# Editing a nanobody against a PIN domain protein

The target is a PIN domain-containing protein from Pseudomonadota bacteria. Its binding site combines helical surfaces with a short loop, offering hydrophobic side chains to pack against and backbone groups for hydrogen bonding.

Target sequence: MRTIYLDMCCFNRPYDDQTQTRIRLETQAKLELQDHVKAGSCHLLWSAALDYECSRNPYPDNQLAITQWRWLAKKIIEAGPEVVALAKPMLENGIKSYDALHVASAIAGGADFFVTTDDRLLKNLRRQGMHNAYLPTDALAILENWYEN

Starting nanobody: QVQLVESGGGLVQAGDSLRLSCAASGRTFGINAMAWFRQAPGKEREFVAAIILILDVAYYADSVRGRFTISKDNAKNTVNLRMNSLKSEDTAIYYCAAVAGDVNAKEIDEANYDYWGQGTQVTVSS

Here is the predicted structure of the unmutated complex.
Amino acid sequence: MRTIYLDMCCFNRPYDDQTQTRIRLETQAKLELQDHVKAGSCHLLWSAALDYECSRNPYPDNQLAITQWRWLAKKIIEAGPEVVALAKPMLENGIKSYDALHVASAIAGGADFFVTTDDRLLKNLRRQGMHNAYLPTDALAILENWYEN
Amino acid sequence: QVQLVESGGGLVQAGDSLRLSCAASGRTFGINAMAWFRQAPGKEREFVAAIILILDVAYYADSVRGRFTISKDNAKNTVNLRMNSLKSEDTAIYYCAAVAGDVNAKEIDEANYDYWGQGTQVTVSS
Repeated sequence: MRTIYLDMCCFNRPYDDQTQTRIRLETQAKLELQDHVKAGSCHLLWSAALDYECSRNPYPDNQLAITQWRWLAKKIIEAGPEVVALAKPMLENGIKSYDALHVASAIAGGADFFVTTDDRLLKNLRRQGMHNAYLPTDALAILENWYEN
Repeated sequence: QVQLVESGGGLVQAGDSLRLSCAASGRTFGINAMAWFRQAPGKEREFVAAIILILDVAYYADSVRGRFTISKDNAKNTVNLRMNSLKSEDTAIYYCAAVAGDVNAKEIDEANYDYWGQGTQVTVSS
């Protein structure tokens, strides 16, 4: 069974401007990943980074809806020494502090997929040799075996 | 708005230690990094040290690495700079600075810091 980590931009996607086709498609793909978590067909990780960013959300209804997913998480990753050690080289390679904390938490938690809608982060992670970072649509396609041939 | 207030400056002898503190007040929830800069007479302001608060990760200018230590005190919303083995070259006004936006290590010494304190004088006599 696969384990996924969704960063905050993924959780926020339904609240972004849905008049943009890419945002609508990414929203739907992210919602389908979350349906797999509800159904028990994949595991979700949560983290202190997600807790912190949820607490900063200026929209209370959005904050409440997103934080409900914490209760379905298999594990909640604390920002302890292992996570900080994983994050430090990412910071030194130009990844911003909260992004580095999300990615480090996903690695420490054993995520099979790190899912983000941030193109710059995704490109940077791949340059650093991390090949399990995906856009929501790609993560869904892999999880559901769309391209077995 | 965020206000930064430095304290702990003074006159010391070469070889002595000194501890600076920076207290942050106001809407500090969104502050992601805090730093110390210094400016000696007739010179440009220069980076000394910074800390990324959520990760508790510190960065130092080469001239102070091994002698100075930056740390945070979460309970007091303060950042401290412990300065050991002070030299006359360390004489300067020391400024505390903070950034509200997210940061990365490559930019920590050149970032556009949003908030600045008034500075505290450190004088090291030989």

Numbering is sequential along each chain and follows no antibody scheme. The binder's CDR1 loop lies near target Tyr52 and Arg56, CDR2 covers a hydrophobic patch around target Leu91 and Leu101, and CDR3 follows the target from Leu91 to Tyr98. All structures and binding outcomes here are computed, not measured.

## Y59R

What happens when arginine replaces Tyr59 in the binder's CDR2?

Result: Predicted binding is greatly reduced relative to the starting design. Tyr59 only grazes target Leu91 and Glu92, yet the arginine variant cannot be placed reliably on the target. Such light contacts do not explain so large a loss.

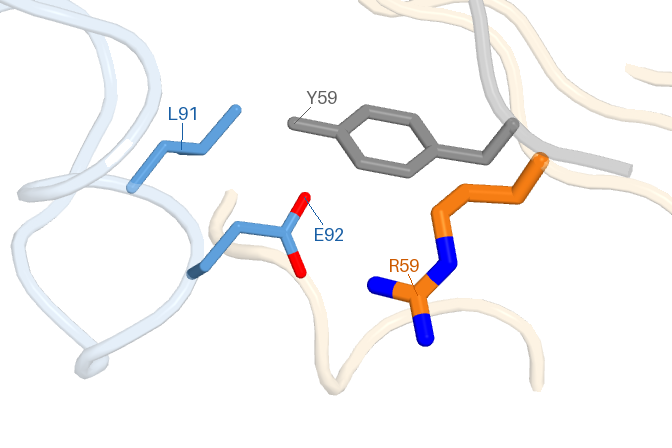
Y59R beside target Leu91 and Glu92, with the old side chain gray, the new one orange and target residues blue. The close-ups each come from a single predicted structure, whose polar contacts are dashed; the text follows the consensus of the predictions, so the two can differ.

## L55F

How does a larger, aromatic side chain fare at binder position 55 in CDR2?

Result: L55F is predicted to weaken binding sharply. Leu55 nestles among target Val84, Ala87, Leu91 and Leu101, while phenylalanine yields no dependable complex. The patch may lack room for a rigid ring, however hydrophobic.

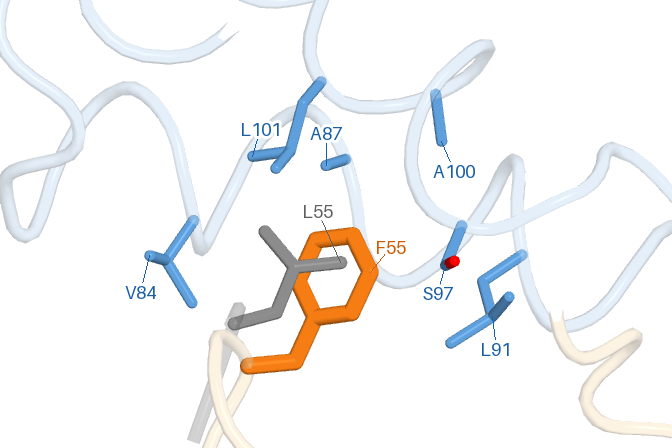
L55F among target Val84, Ala87, Leu91 and Leu101.

## Y59G

What if binder Tyr59 loses its side chain altogether?

Result: The variant ranks worse than the starting design. Glycine leaves nothing to brush target Leu91 and Glu92, and the binding geometry becomes uncertain. Since arginine also fares poorly, tyrosine may help support the binder's own structure.

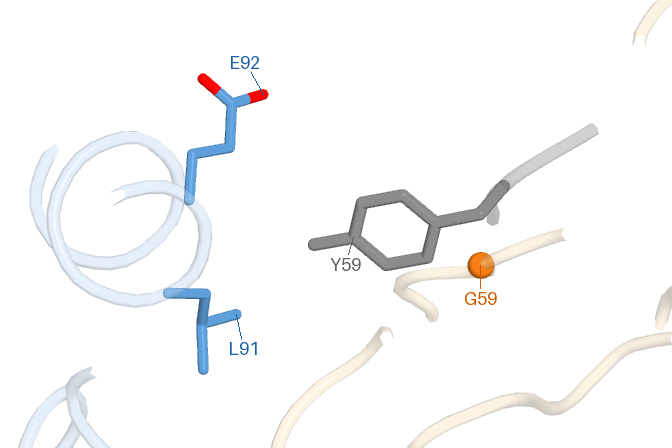
Y59G near target Leu91 and Glu92.

## Y59L and V103S

What comes of pairing leucine at binder position 59 with serine at 103 in CDR3?

Result: This is expected to be a weaker binder. Val103 shares a backbone hydrogen bond with target Ser97, which serine could in principle keep, but the modelled complex is too uncertain to tell. Either edit could be responsible.

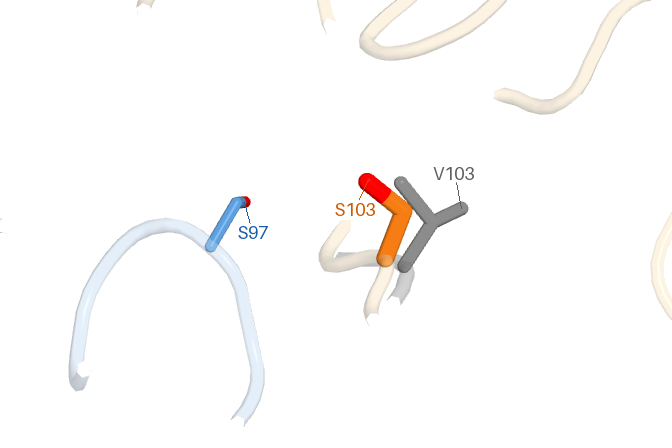
V103S beside target Ser97.

## I52T

Does threonine suit the place of Ile52 in the binder's CDR2?

Result: By the model, the variant is much less likely to bind. Ile52 rests against target Leu91, and no clear docking emerges with threonine. The new side chain is similarly branched but smaller and more polar, probably a poorer partner for leucine.

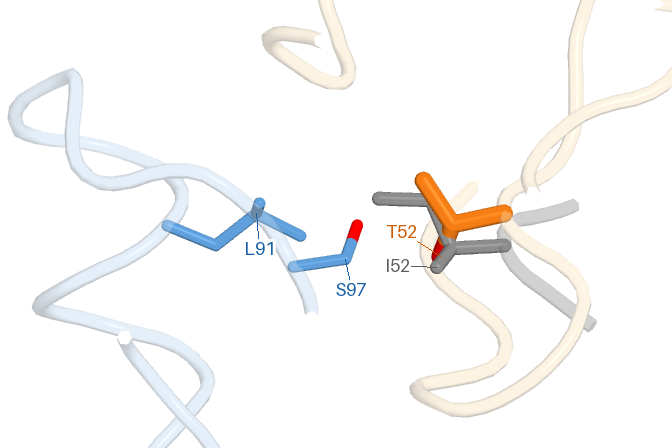
I52T with target Leu91 and Ser97.

## I52N

What does asparagine do at the same binder position?

Result: Predicted binding is again greatly reduced. An amide replaces the hydrocarbon that meets target Leu91, and the complex is unresolved. Both substitutions suggest that this contact needs a nonpolar side chain.

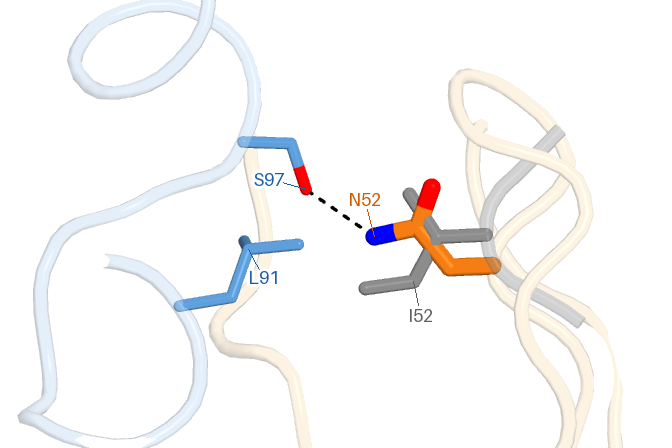
I52N with target Leu91 and Ser97.

## N32L and Y59V

How does the binder respond to leucine at 32 in CDR1 and valine at 59?

Result: The pair ranks far worse than the starting design. Asn32 lies against target Tyr98, but the variant's contacts cannot be trusted. Because other replacements of binder Tyr59 are unfavorable alone, the loss cannot be pinned on N32L.

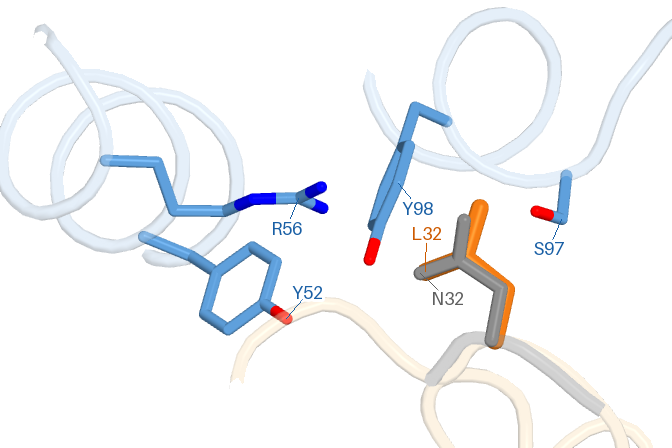
N32L laid onto the earlier design's pose, near target Tyr52, Arg56 and Tyr98.

## Y59D and D102G

What if the binder gains an aspartate at 59 and gives one up at 102 in CDR3?

Result: These edits are predicted to weaken binding substantially. Asp102 sits along target Lys96, Ser97 and Tyr98, hydrogen bonding to the Ser97 side chain and the backbone of Ser97 and Tyr98. Glycine has no side chain for this job, and no reliable complex emerges, though Y59D may also contribute.

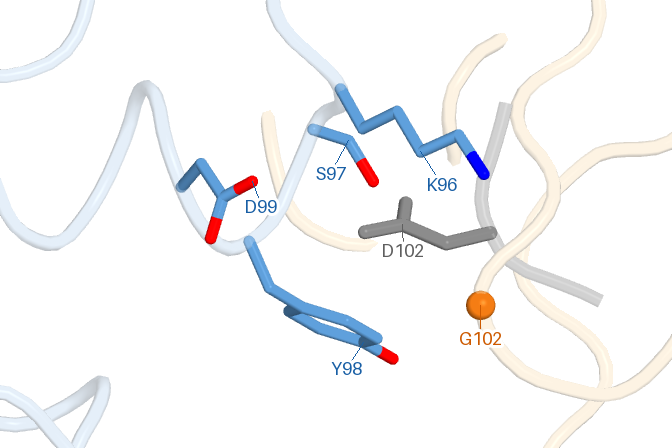
D102G laid onto the earlier design's pose, beside target Lys96 through Asp99.

## N104L

Can leucine stand in for Asn104 in the binder's CDR3?

Result: The variant is expected to be a much weaker binder. Asn104 touches target Gly94, while the leucine variant has no well-defined placement. The exposed backbone of this target loop plausibly prefers a polar neighbor.

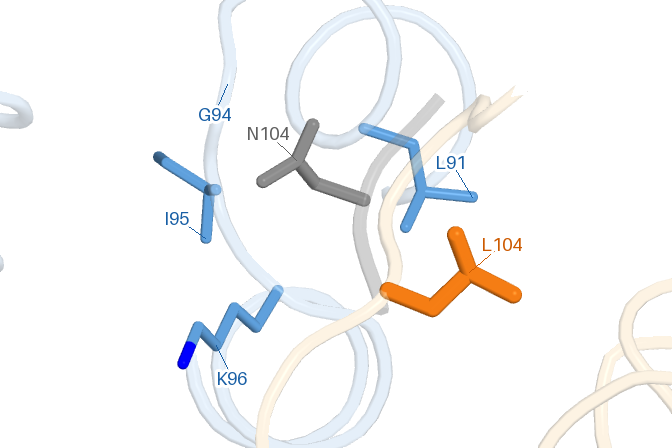
N104L laid onto the earlier design's pose, near target Gly94, Ile95 and Lys96.

## G30S and A105V

What follows from enlarging two small binder residues, Gly30 in CDR1 and Ala105 in CDR3?

Result: Predicted binding is reduced, so the starting design remains the running best. Gly30 skims target Arg56, while Ala105 fits against target Leu91 and Glu92 and shares a backbone hydrogen bond with Leu91. Valine might crowd that close approach, but the new geometry is uncertain and neither edit is isolated.

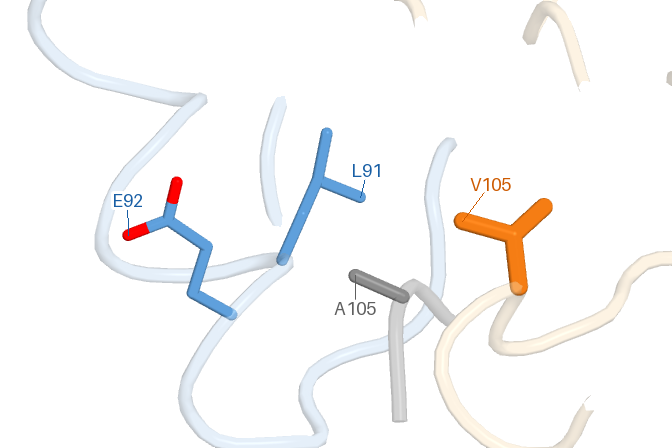
A105V beside target Leu91 and Glu92.

## G101R

What does arginine do in place of Gly101 in the binder's CDR3?

Result: G101R is predicted to strengthen binding greatly, and this variant becomes the running best. Neither residue makes a consistent target contact, so contacts do not explain the gain. Replacing flexible glycine may steady the loop beside binder Asp102.

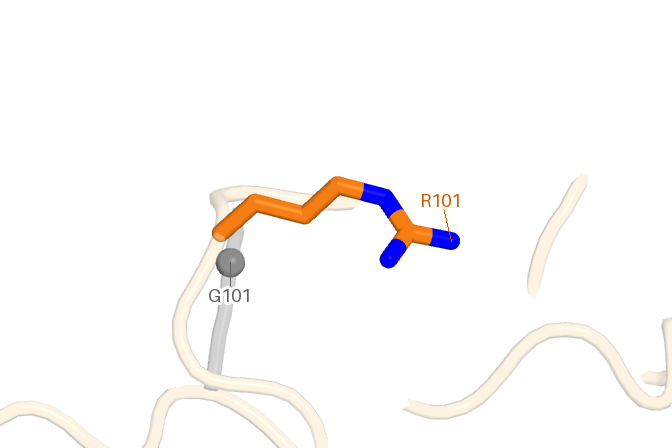
G101R, with no target residue close enough to be drawn.

## D102G

With Arg101 in place, how does glycine fare at binder position 102?

Result: It ranks far worse than the running best. Asp102's side-chain hydrogen bonds to target Ser97 and Tyr98 are no longer possible, and the model finds no convincing complex. This time the loss belongs to D102G alone.

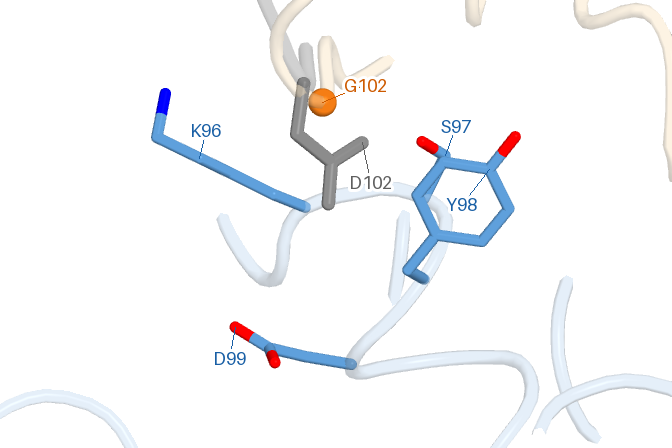
D102G beside target Lys96, Ser97, Tyr98 and Asp99.

## I54Y

What is the effect of tyrosine at binder position 54 in CDR2?

Result: The variant is less likely to bind, by the model. Ile54 contacts target Tyr52, Tyr98 and Leu101. Tyrosine keeps Tyr52 and Leu101, reaches target Ala79 and hydrogen bonds to the backbone of target Ala48, but loses Tyr98. The new interactions apparently do not make up for isoleucine's fit.

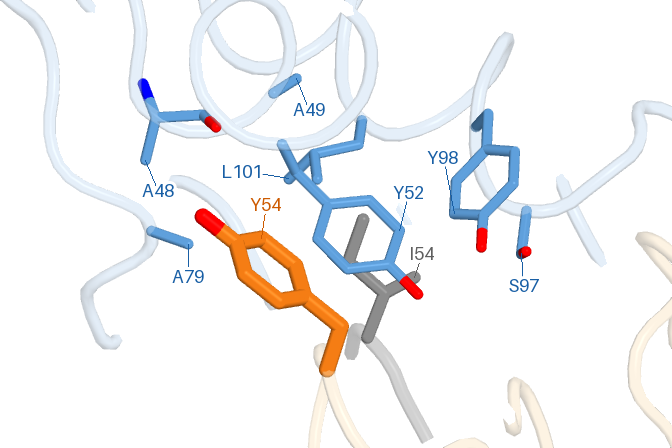
I54Y among target Ala48, Tyr52, Ala79, Tyr98 and Leu101.

## D102H

Can histidine take the place of binder Asp102?

Result: Predicted binding is sharply reduced. Aspartate's hydrogen bonds around target Ser97 and Tyr98 give way to an undetermined interface. Histidine can hydrogen bond too, but its ring probably cannot mimic a compact, negatively charged carboxylate.

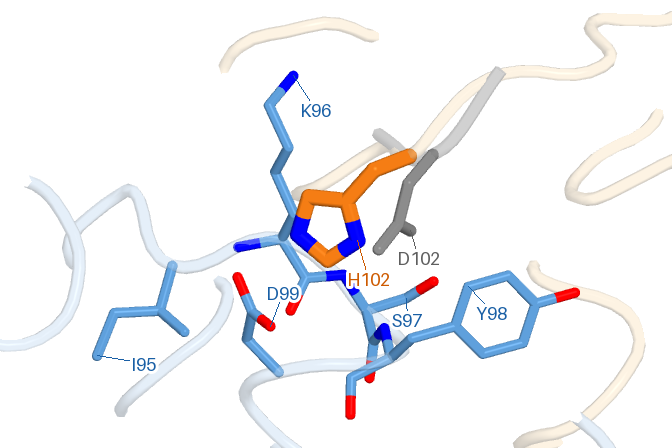
D102H laid onto the earlier design's pose, near target Ile95 through Asp99.

## V57I and I108V

What if binder Val57 in CDR2 gains a carbon while Ile108 in CDR3 loses one?

Result: Predicted binding is improved, and both edits join G101R in the running best. Ile57 keeps valine's contact with target Lys88 and also reaches target Val84. Position 108 has no lasting target contact either way, and binder Lys106 loses touch with target Gly94. Broader hydrophobic packing at 57 is a plausible cause, though the two edits are not separated.

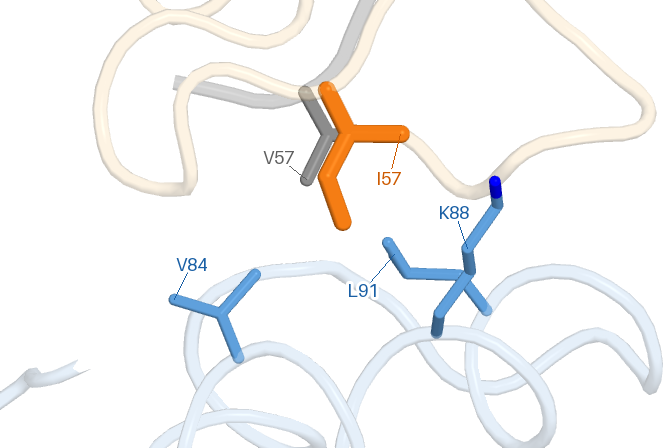
V57I with target Val84, Lys88 and Leu91.

## D102I

How does a branched, nonpolar side chain fare at binder position 102?

Result: D102I is expected to make a far weaker binder. Isoleucine cannot supply aspartate's side-chain hydrogen bonds to target Ser97 and Tyr98, and the variant has no credible docking. As with glycine and histidine, the missing carboxylate is the likely reason.

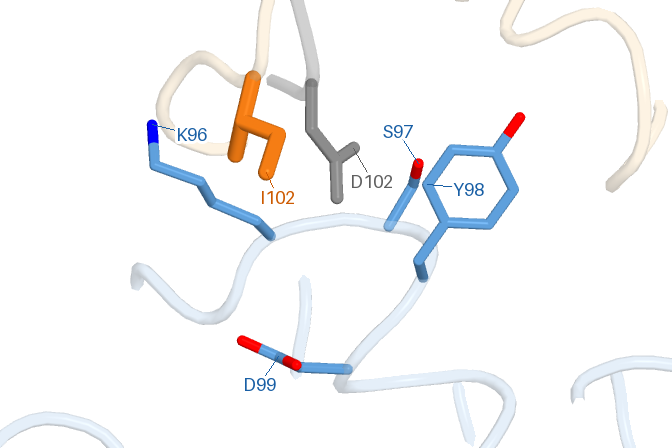
D102I laid onto the earlier design's pose, beside target Lys96 through Asp99.

## D109R

What does reversing the charge at binder position 109 in CDR3 do?

Result: D109R is predicted to strengthen binding and is carried into the running best. Neither side chain engages the target consistently, although binder Ile52 gains a contact with target Ser97. The effect may be indirect, through loop shape or overall charge.

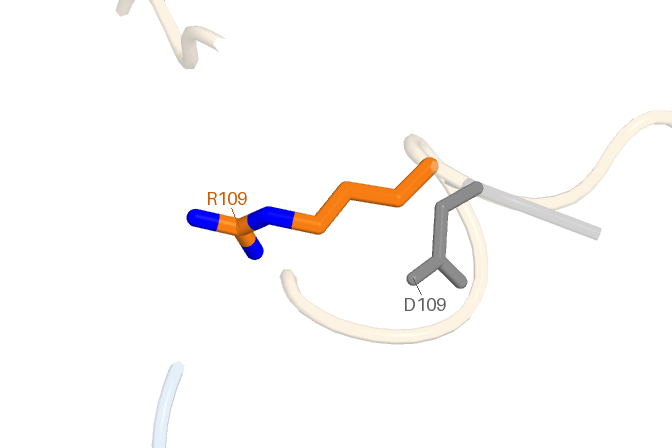
D109R, with no target residue near enough to be shown.

## F29S and N104S

What happens when serine replaces both binder Phe29 in CDR1 and Asn104 in CDR3?

Result: The pair ranks worse than the running best. Position 29 stops packing against target Arg56, and its backbone hydrogen bond shifts from Arg56 to target Tyr52. Ser104 still touches target Gly94 but lacks the hydrogen bond that Asn104 makes to that residue's backbone in the running best. Either loss could matter.

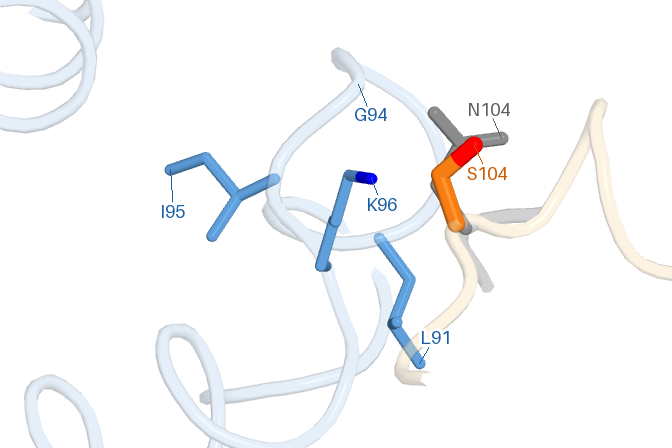
N104S near target Leu91, Gly94, Ile95 and Lys96.

## The overall best design

The best design carries V57I, G101R, I108V and D109R. It is expected to be a much stronger binder than the start, and its interface is modelled with confidence.

Final sequence: QVQLVESGGGLVQAGDSLRLSCAASGRTFGINAMAWFRQAPGKEREFVAAIILILDIAYYADSVRGRFTISKDNAKNTVNLRMNSLKSEDTAIYYCAAVARDVNAKEVREANYDYWGQGTQVTVSS

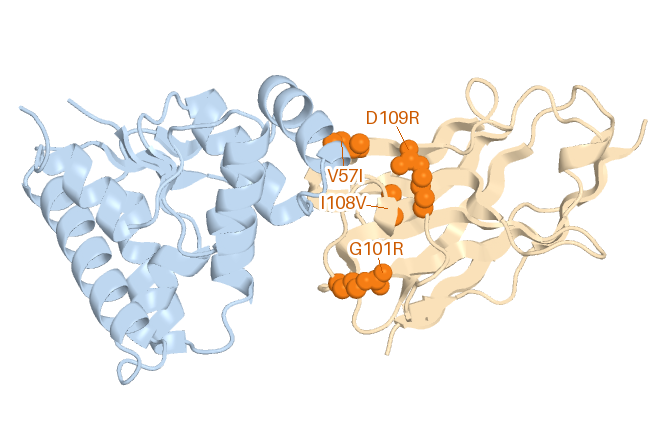
The final complex, with the target pale blue, the binder pale orange and side chains that differ from the start as orange spheres.

## What this target wants from a binder

The predictions favor aliphatic side chains in CDR2. Binder Ile52, Ile54, Leu55 and Ile57 cover the surface around target Val84, Leu91, Tyr98 and Leu101. Polar residues at 52 are disfavored, as are the aromatic rings tried at 54 and 55.

In CDR3, they favor precise hydrogen bonding. Binder Asp102 engages target Ser97 and Tyr98, and every replacement tried ranks far worse. Binder Asn104 bonds to the backbone of target Gly94, while the backbones of binder Val103 and Ala105 pair with target Ser97 and Leu91. The final model also has a salt bridge from binder Glu107 to target Lys96 and, in CDR1, binder Phe29 against target Arg56 and binder Asn32 hydrogen bonded to target Tyr98.

Positions with little or no contact count too: the predictions favor arginine at binder positions 101 and 109, and keeping Tyr59. They argue against adding polarity or rings to the aliphatic CDR2 cluster, and against giving up the polar side chains of binder Asp102 and Asn104.